# A nanobody interface on a thiamine pyrophosphate enzyme TPP-binding domain-containing protein

The surface covered by the nanobody comprised a helix near the target's N-terminus, the loop that follows it, and parts of the neighbouring helices and loops. It combined small and aliphatic side chains with charged groups and accessible backbone. The target was a thiamine pyrophosphate enzyme TPP-binding domain-containing protein from Acidobacteriota, and the sequence used may represent a single domain of it. All structures and effects described here were predicted, and none rests on a binding measurement.

Target sequence: MTRAESIALALSLLGEGDIVVAADGAISREAYRALDRARTFYMLGSMGQVASIALGLAMTRPERIVALDGDGNLLMGFGGLAMVGGLKPANLYHLVLDNGCYATTGGQPALSRMVDLAAAATGAGYKWARRCLSGGDARAAIESWLAARGPALLDLEVTGEDPEPAPRVPMTPEEMATRARAALAVR

Starting nanobody: QVQLQESGGGLVQPGGSLRLSCAASGFTFSDPPMSWVRQAPGEGREWVSRILASEKVKYYADSVKGRFTIARDNVKNTLYLLMDSLKSDDTAVYYCARYTLDLKTIKIMDYWGQGTQVTVSS

Residues were numbered sequentially along each chain, without an antibody numbering scheme. Each mutant carried one substitution and was compared with the running best, initially the starting nanobody.

## CDR3 against the N-terminal helix

With binder isoleucine 108 changed to valine, the modelled interface improved. Ile108, in CDR3, had made no steady contact, whereas Val108 rested against target Ala8, Ser12 and Leu35 and formed a backbone-to-backbone hydrogen bond with Ala34. Valine is one carbon smaller, which may have let the loop sit more comfortably. Elsewhere, binder Arg50 gained a salt bridge to target Glu16, binder Ile106 and Lys107 settled against target Arg33, and binder Leu103 lost contact with target Met1. This mutant became the running best.

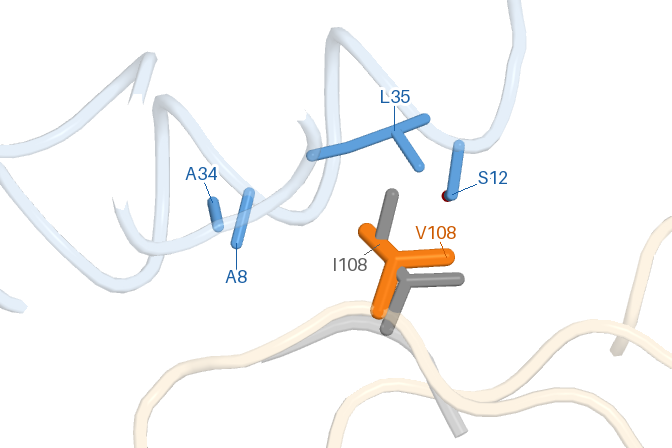
Binder isoleucine 108 to valine, with the old side chain in gray, the new one in orange, and target Ala8, Ser12, Ala34 and Leu35 in blue. These views use one predicted model apiece and draw its polar contacts as dashes; only those that persist from model to model count as bonds in the text.

The substitution of binder leucine 101 to valine came out ahead in the prediction. Leu101 had lain against target Glu5 and Ala8, while Val101 kept Ala8 and exchanged Glu5 for Leu9. A leucine is plausibly a better neighbour for an aliphatic side chain than a charged glutamate. Val101 was carried forward with Val108.

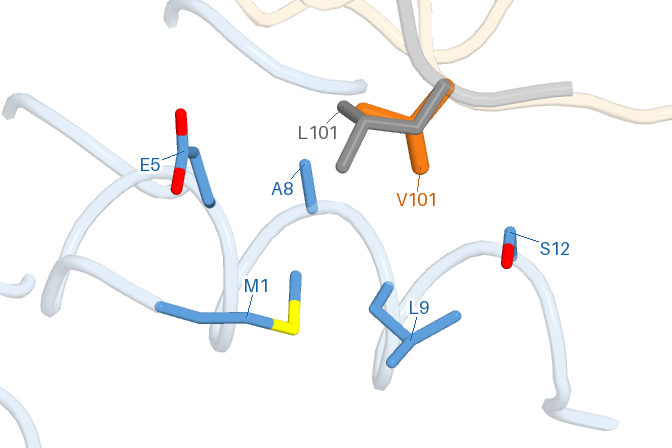
Binder leucine 101 to valine, beside target Glu5, Ala8 and Leu9.

## The CDR2 face and the CDR3 contact near target Leu35

Changing binder valine 57 to alanine gave a far poorer predicted binder. In the running best, this CDR2 residue touched target Ala147, but the mutant could not be placed on the target with confidence. Alanine probably lacked the reach to maintain nonpolar contact with so small a partner.

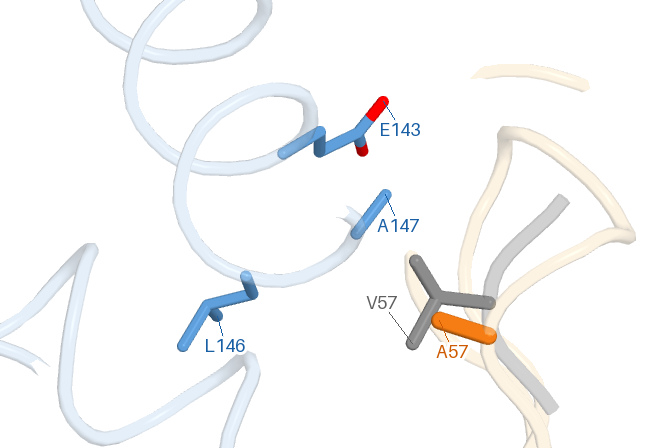
Binder valine 57 to alanine, near target Glu143, Leu146 and Ala147.

When binder arginine 50 was changed to methionine, the nanobody was much less likely to bind, by the model. Arg50, in CDR2, had hydrogen-bonded to the backbone of target Leu14 and paired with Glu16. The mutant had no reliable pose, presumably because methionine, although long and flexible, supplies neither a positive charge nor a side-chain hydrogen-bond donor.

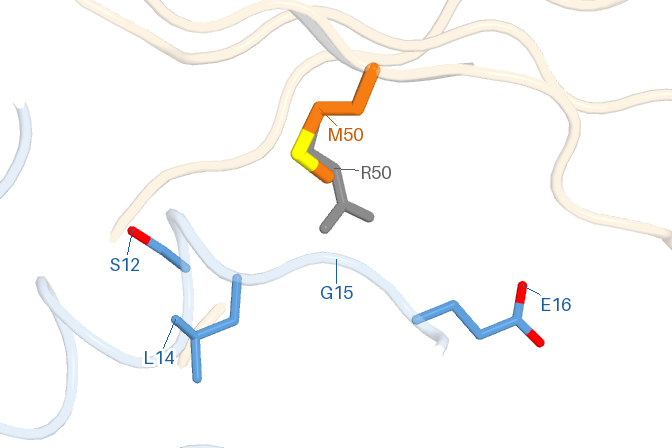
Binder arginine 50 to methionine, with target Leu14, Gly15 and Glu16.

Binder valine 108 to isoleucine, a reversion made with Val101 now present, came out behind in the prediction. Here Ile108 retained valine's contacts with target Ala8, Ser12 and Leu35, kept the backbone bond to Ala34, and also reached Leu11. The contacts alone therefore did not explain the decline. Mild crowding was one possibility, since touching more of a surface need not mean fitting it better.

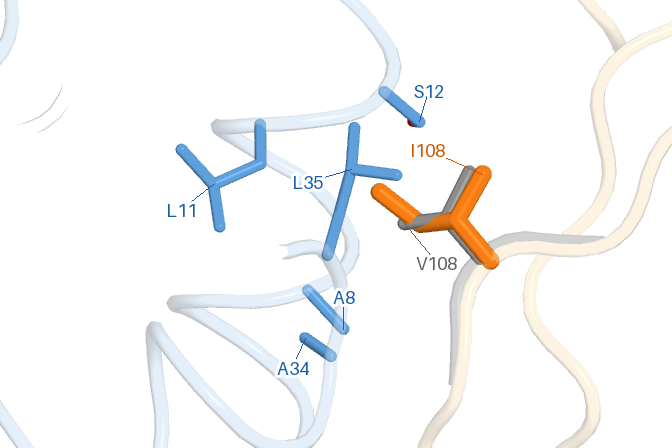
Binder valine 108 to isoleucine, among target Ala8, Leu11, Ser12, Ala34 and Leu35.

On substitution of binder leucine 52 to tyrosine, the modelled interface deteriorated sharply. Leu52 had sat against target Leu13 and Glu143, spanning neighbouring helices from CDR2. No convincing complex emerged with tyrosine, whose longer, rigid side chain may not have fitted the same space.

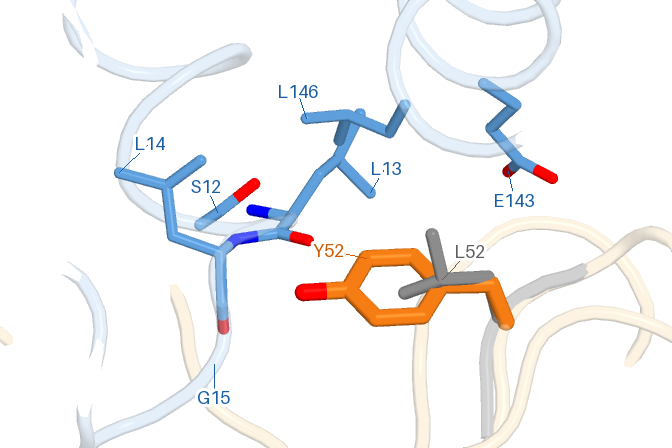
Binder leucine 52 to tyrosine, shown with target Leu13, Glu143 and Leu146.

The binder valine 108 to histidine mutant was predicted to bind much more weakly. Valine's packing against target Ala8, Ser12 and Leu35 gave way to an uncertain placement of the whole nanobody. An imidazole ring is both larger and more polar than valine, and either property could have been unsuitable on this mostly nonpolar patch.

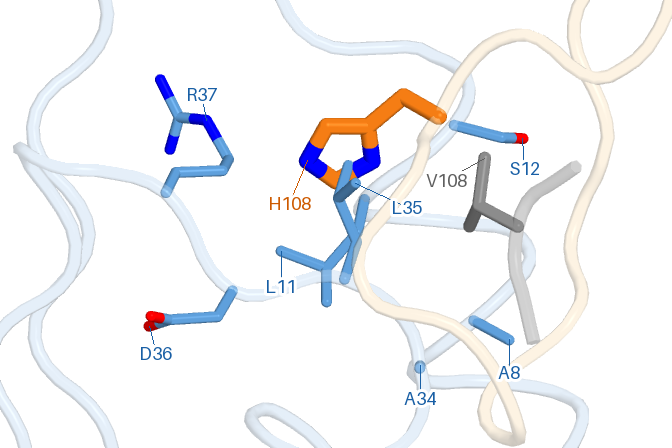
Binder valine 108 to histidine, beside target Ala8, Ser12, Ala34 and Leu35.

Binder tyrosine 59 to glycine came out far behind in the prediction. Tyr59, in CDR2, had lain against target Leu14, Gly15 and Arg64, with hydrogen bonds to Arg64 and the backbone of Leu13. The mutant yielded no dependable pose, consistent with the removal of both ring and hydroxyl, although greater backbone flexibility might have contributed.

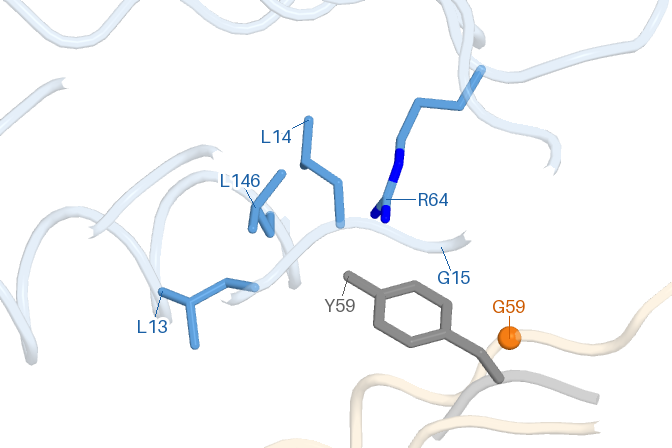
Binder tyrosine 59 to glycine, with target Leu13, Leu14, Gly15 and Arg64.

Changing binder tyrosine 59 to leucine made the nanobody far less likely to bind, by the model. Its position on the target was left unresolved. Leucine preserved hydrophobic bulk, but this apparently could not replace a flat ring against the target loop or tyrosine's hydrogen bonds to target Leu13 and Arg64.

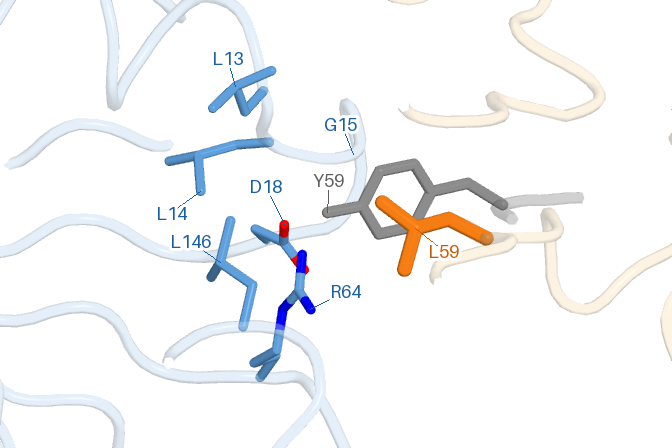
Binder tyrosine 59 to leucine, near target Leu13, Gly15, Asp18 and Arg64.

The substitution of binder arginine 50 to tyrosine produced a much poorer predicted binder. No well-defined complex replaced the one in which arginine had engaged target Leu14 and Glu16. Tyrosine can donate a hydrogen bond but, like methionine, is uncharged, which suggested that this site depended on arginine's charge or bonding geometry.

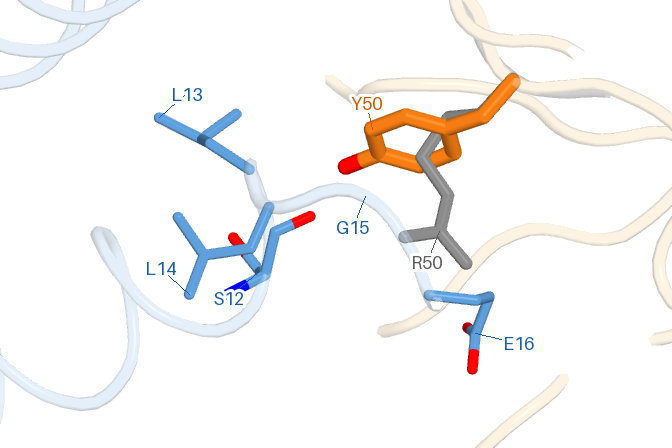
Binder arginine 50 to tyrosine, beside the target stretch from Ser12 to Glu16.

With binder valine 108 changed to phenylalanine, the modelled interface deteriorated greatly. The mutant could not be positioned reliably, whereas valine had held the CDR3 backbone within bonding distance of target Ala34. Because phenylalanine is nonpolar, excess size was the simplest explanation common to it, histidine and isoleucine. The running best still carried only the Val101 and Val108 substitutions.

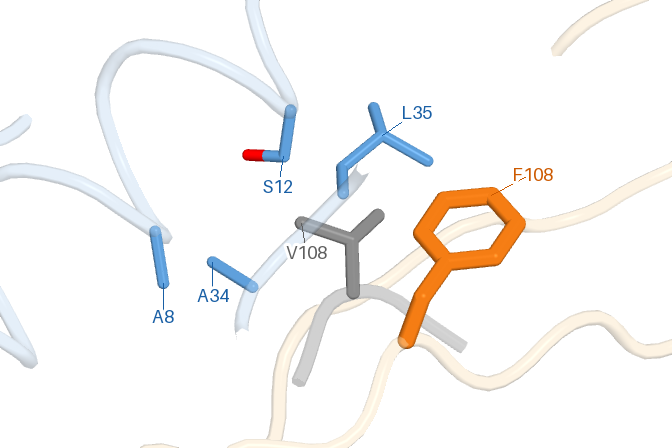
Binder valine 108 to phenylalanine, among target Ala8, Ser12, Ala34 and Leu35.

## Positions facing the target's arginines

The binder threonine 105 to glutamate mutant was predicted to bind far more weakly. Thr105, in CDR3, had only grazed target Arg33, yet the mutant lacked a trustworthy pose. So slight a contact did not explain the result, particularly as glutamate might have paired with the arginine. An effect on the shape of the loop was possible.

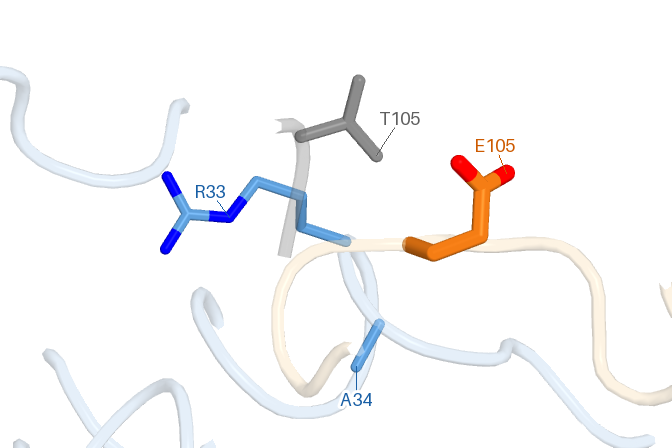
Binder threonine 105 to glutamate, near target Arg33 and Ala34.

Binder tyrosine 59 to glutamate gave a far poorer predicted binder. Glu59 formed a salt bridge with target Arg64, but it lacked tyrosine's packing and its bond to the Leu13 backbone, and it lay close to the like charge of target Asp18. Binder Arg50 lost its salt bridge to target Glu16, gaining contact with Leu14 and a hydrogen bond to the Ser12 backbone. Binder Ala53 also lost its backbone bond to target Glu143. Repulsion and lost contacts appeared to outweigh the new ion pair.

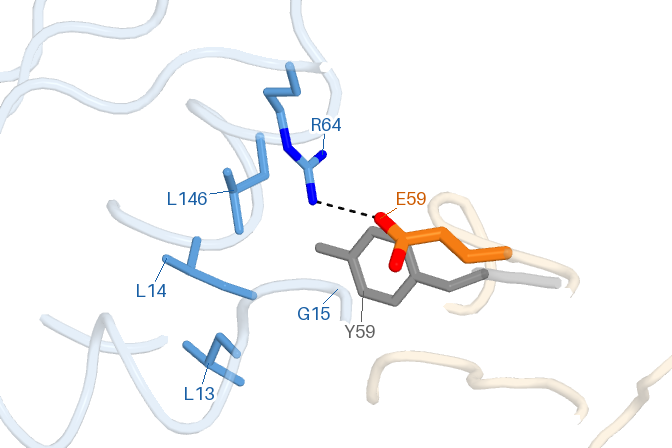
Binder tyrosine 59 to glutamate, with target Leu13, Leu14, Gly15 and Arg64.

Changing binder aspartate 31 to asparagine left the prediction essentially unchanged. Both residues at this CDR1 position hydrogen-bonded to target Arg139 through their own backbone, which probably explained why the side-chain charge mattered little. The running best kept Asp31.

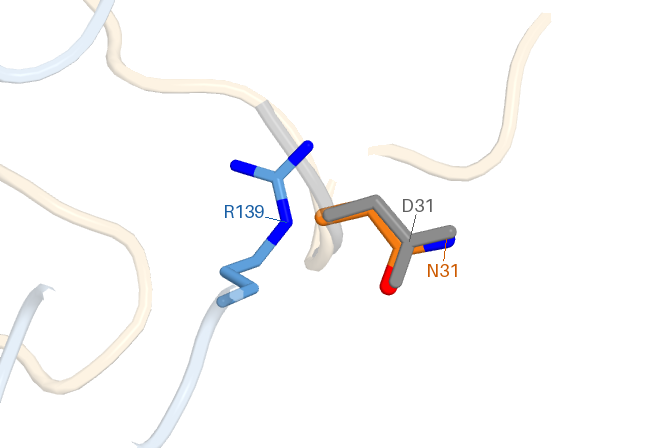
Binder aspartate 31 to asparagine, beside target Arg139.

The substitution of binder proline 32 to tyrosine came out far behind in the prediction. Pro32 had merely brushed target Arg139, and Tyr32 made no persistent contact, a difference too small to account for the outcome. Proline's restricted backbone may have helped to shape CDR1, or the large ring may have been difficult to accommodate.

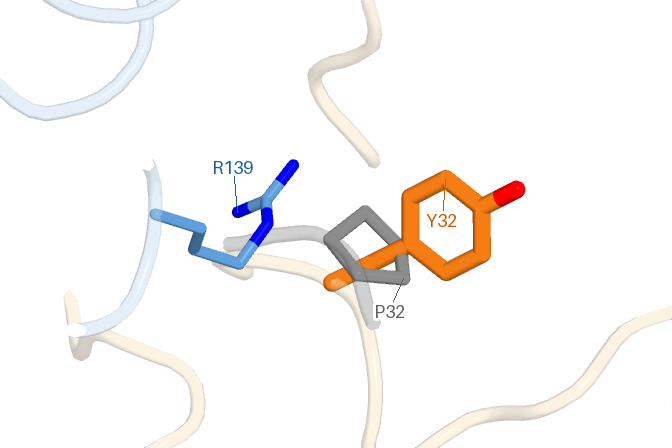
Binder proline 32 to tyrosine, shown with target Arg139.

## The end of the N-terminal helix and its adjoining loop

With binder tyrosine 99 changed to arginine, the nanobody was predicted to bind more tightly. Tyr99, in CDR3, had been in only marginal contact with target Ser12 and Glu16, whereas Arg99 lay against Ser12 and formed a salt bridge with Glu16. A flexible, positively charged side chain seemed better matched to this acidic site, which binder Arg50 continued to engage. Although binder Val101 lost its contact with target Leu9, the mutant became the running best.

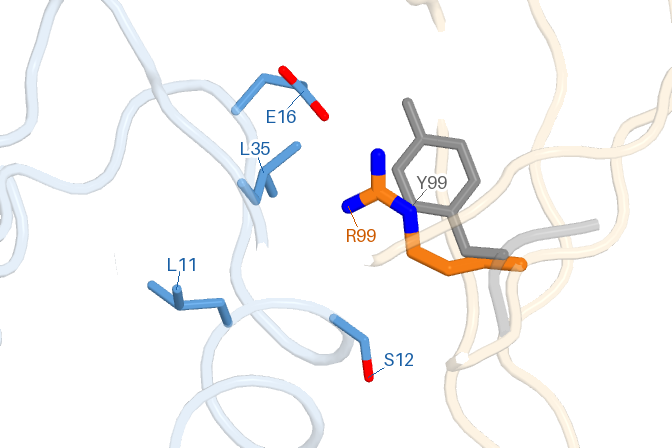
Binder tyrosine 99 to arginine, among target Leu11, Ser12, Glu16 and Leu35.

Binder proline 33 to alanine came out about level with the running best in the prediction. Pro33, in CDR1, had rested on target Leu13, while Ala33 only skimmed Ser12, Leu13 and Arg139. The proline contact was apparently dispensable, perhaps because binder Leu52 and Tyr59 also covered target Leu13. The substitution was not carried forward.

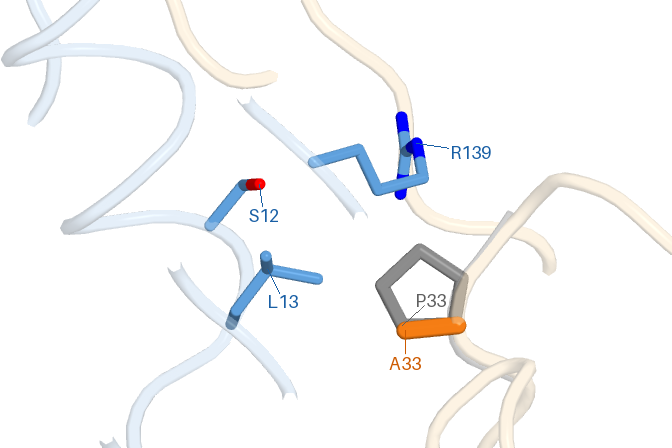
Binder proline 33 to alanine, near target Ser12, Leu13 and Arg139.

When binder tyrosine 59 was changed to valine, the modelled interface deteriorated severely. Tyrosine had contacted target Leu13, Leu14, Gly15 and Arg64, but valine scarcely reached Gly15. The hydrogen bonds from binder Ala53 and Ser54 to target Glu143 disappeared as well, suggesting that Tyr59 helped to seat the rest of CDR2. Tyr59 was retained.

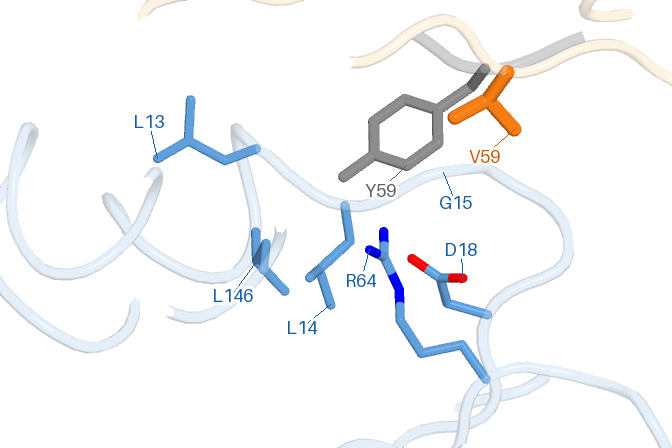
Binder tyrosine 59 to valine, with target Leu13, Leu14, Gly15 and Arg64.

## The interface as a whole

The best design overall combined three CDR3 substitutions: isoleucine 108 to valine, leucine 101 to valine and tyrosine 99 to arginine. It was a far better predicted binder than the starting nanobody, and its interface was modelled with confidence.

Final nanobody: QVQLQESGGGLVQPGGSLRLSCAASGFTFSDPPMSWVRQAPGEGREWVSRILASEKVKYYADSVKGRFTIARDNVKNTLYLLMDSLKSDDTAVYYCARRTVDLKTIKVMDYWGQGTQVTVSS

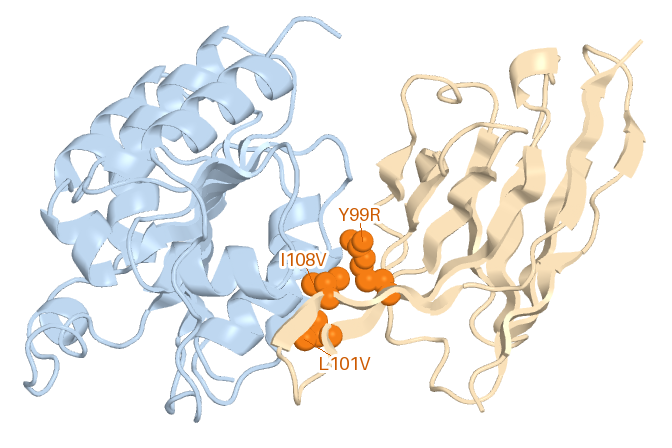
The final complex, with the target in pale blue, the binder in pale orange and the side chains that differ from the start as orange spheres.

Around the target loop from Leu14 to Glu16, the predictions favored arginines at binder positions 50 and 99, both paired with target Glu16, and a tyrosine at binder position 59 that combined packing with hydrogen bonding. On the helices they favored aliphatic binder side chains of particular sizes: Leu52 against target Leu13 and Glu143, Val57 against target Leu146 and Ala147, Val101 against target Ala8, and Val108 against target Ala8, Ser12 and Leu35. Hydrogen bonds from binder Ala53 and Ser54 to target Glu143, and between the backbones of binder Val108 and target Ala34, accompanied this packing.

Within the binder, the predictions tolerated asparagine at position 31 and alanine at 33, but favored keeping Pro32 and Thr105 despite their slight contacts. They argued against side chains larger than valine at 108, tyrosine at 52, truncation at 57 and uncharged replacements at 50. At position 59, they favored tyrosine by a wide margin over every small, aliphatic or acidic alternative tried.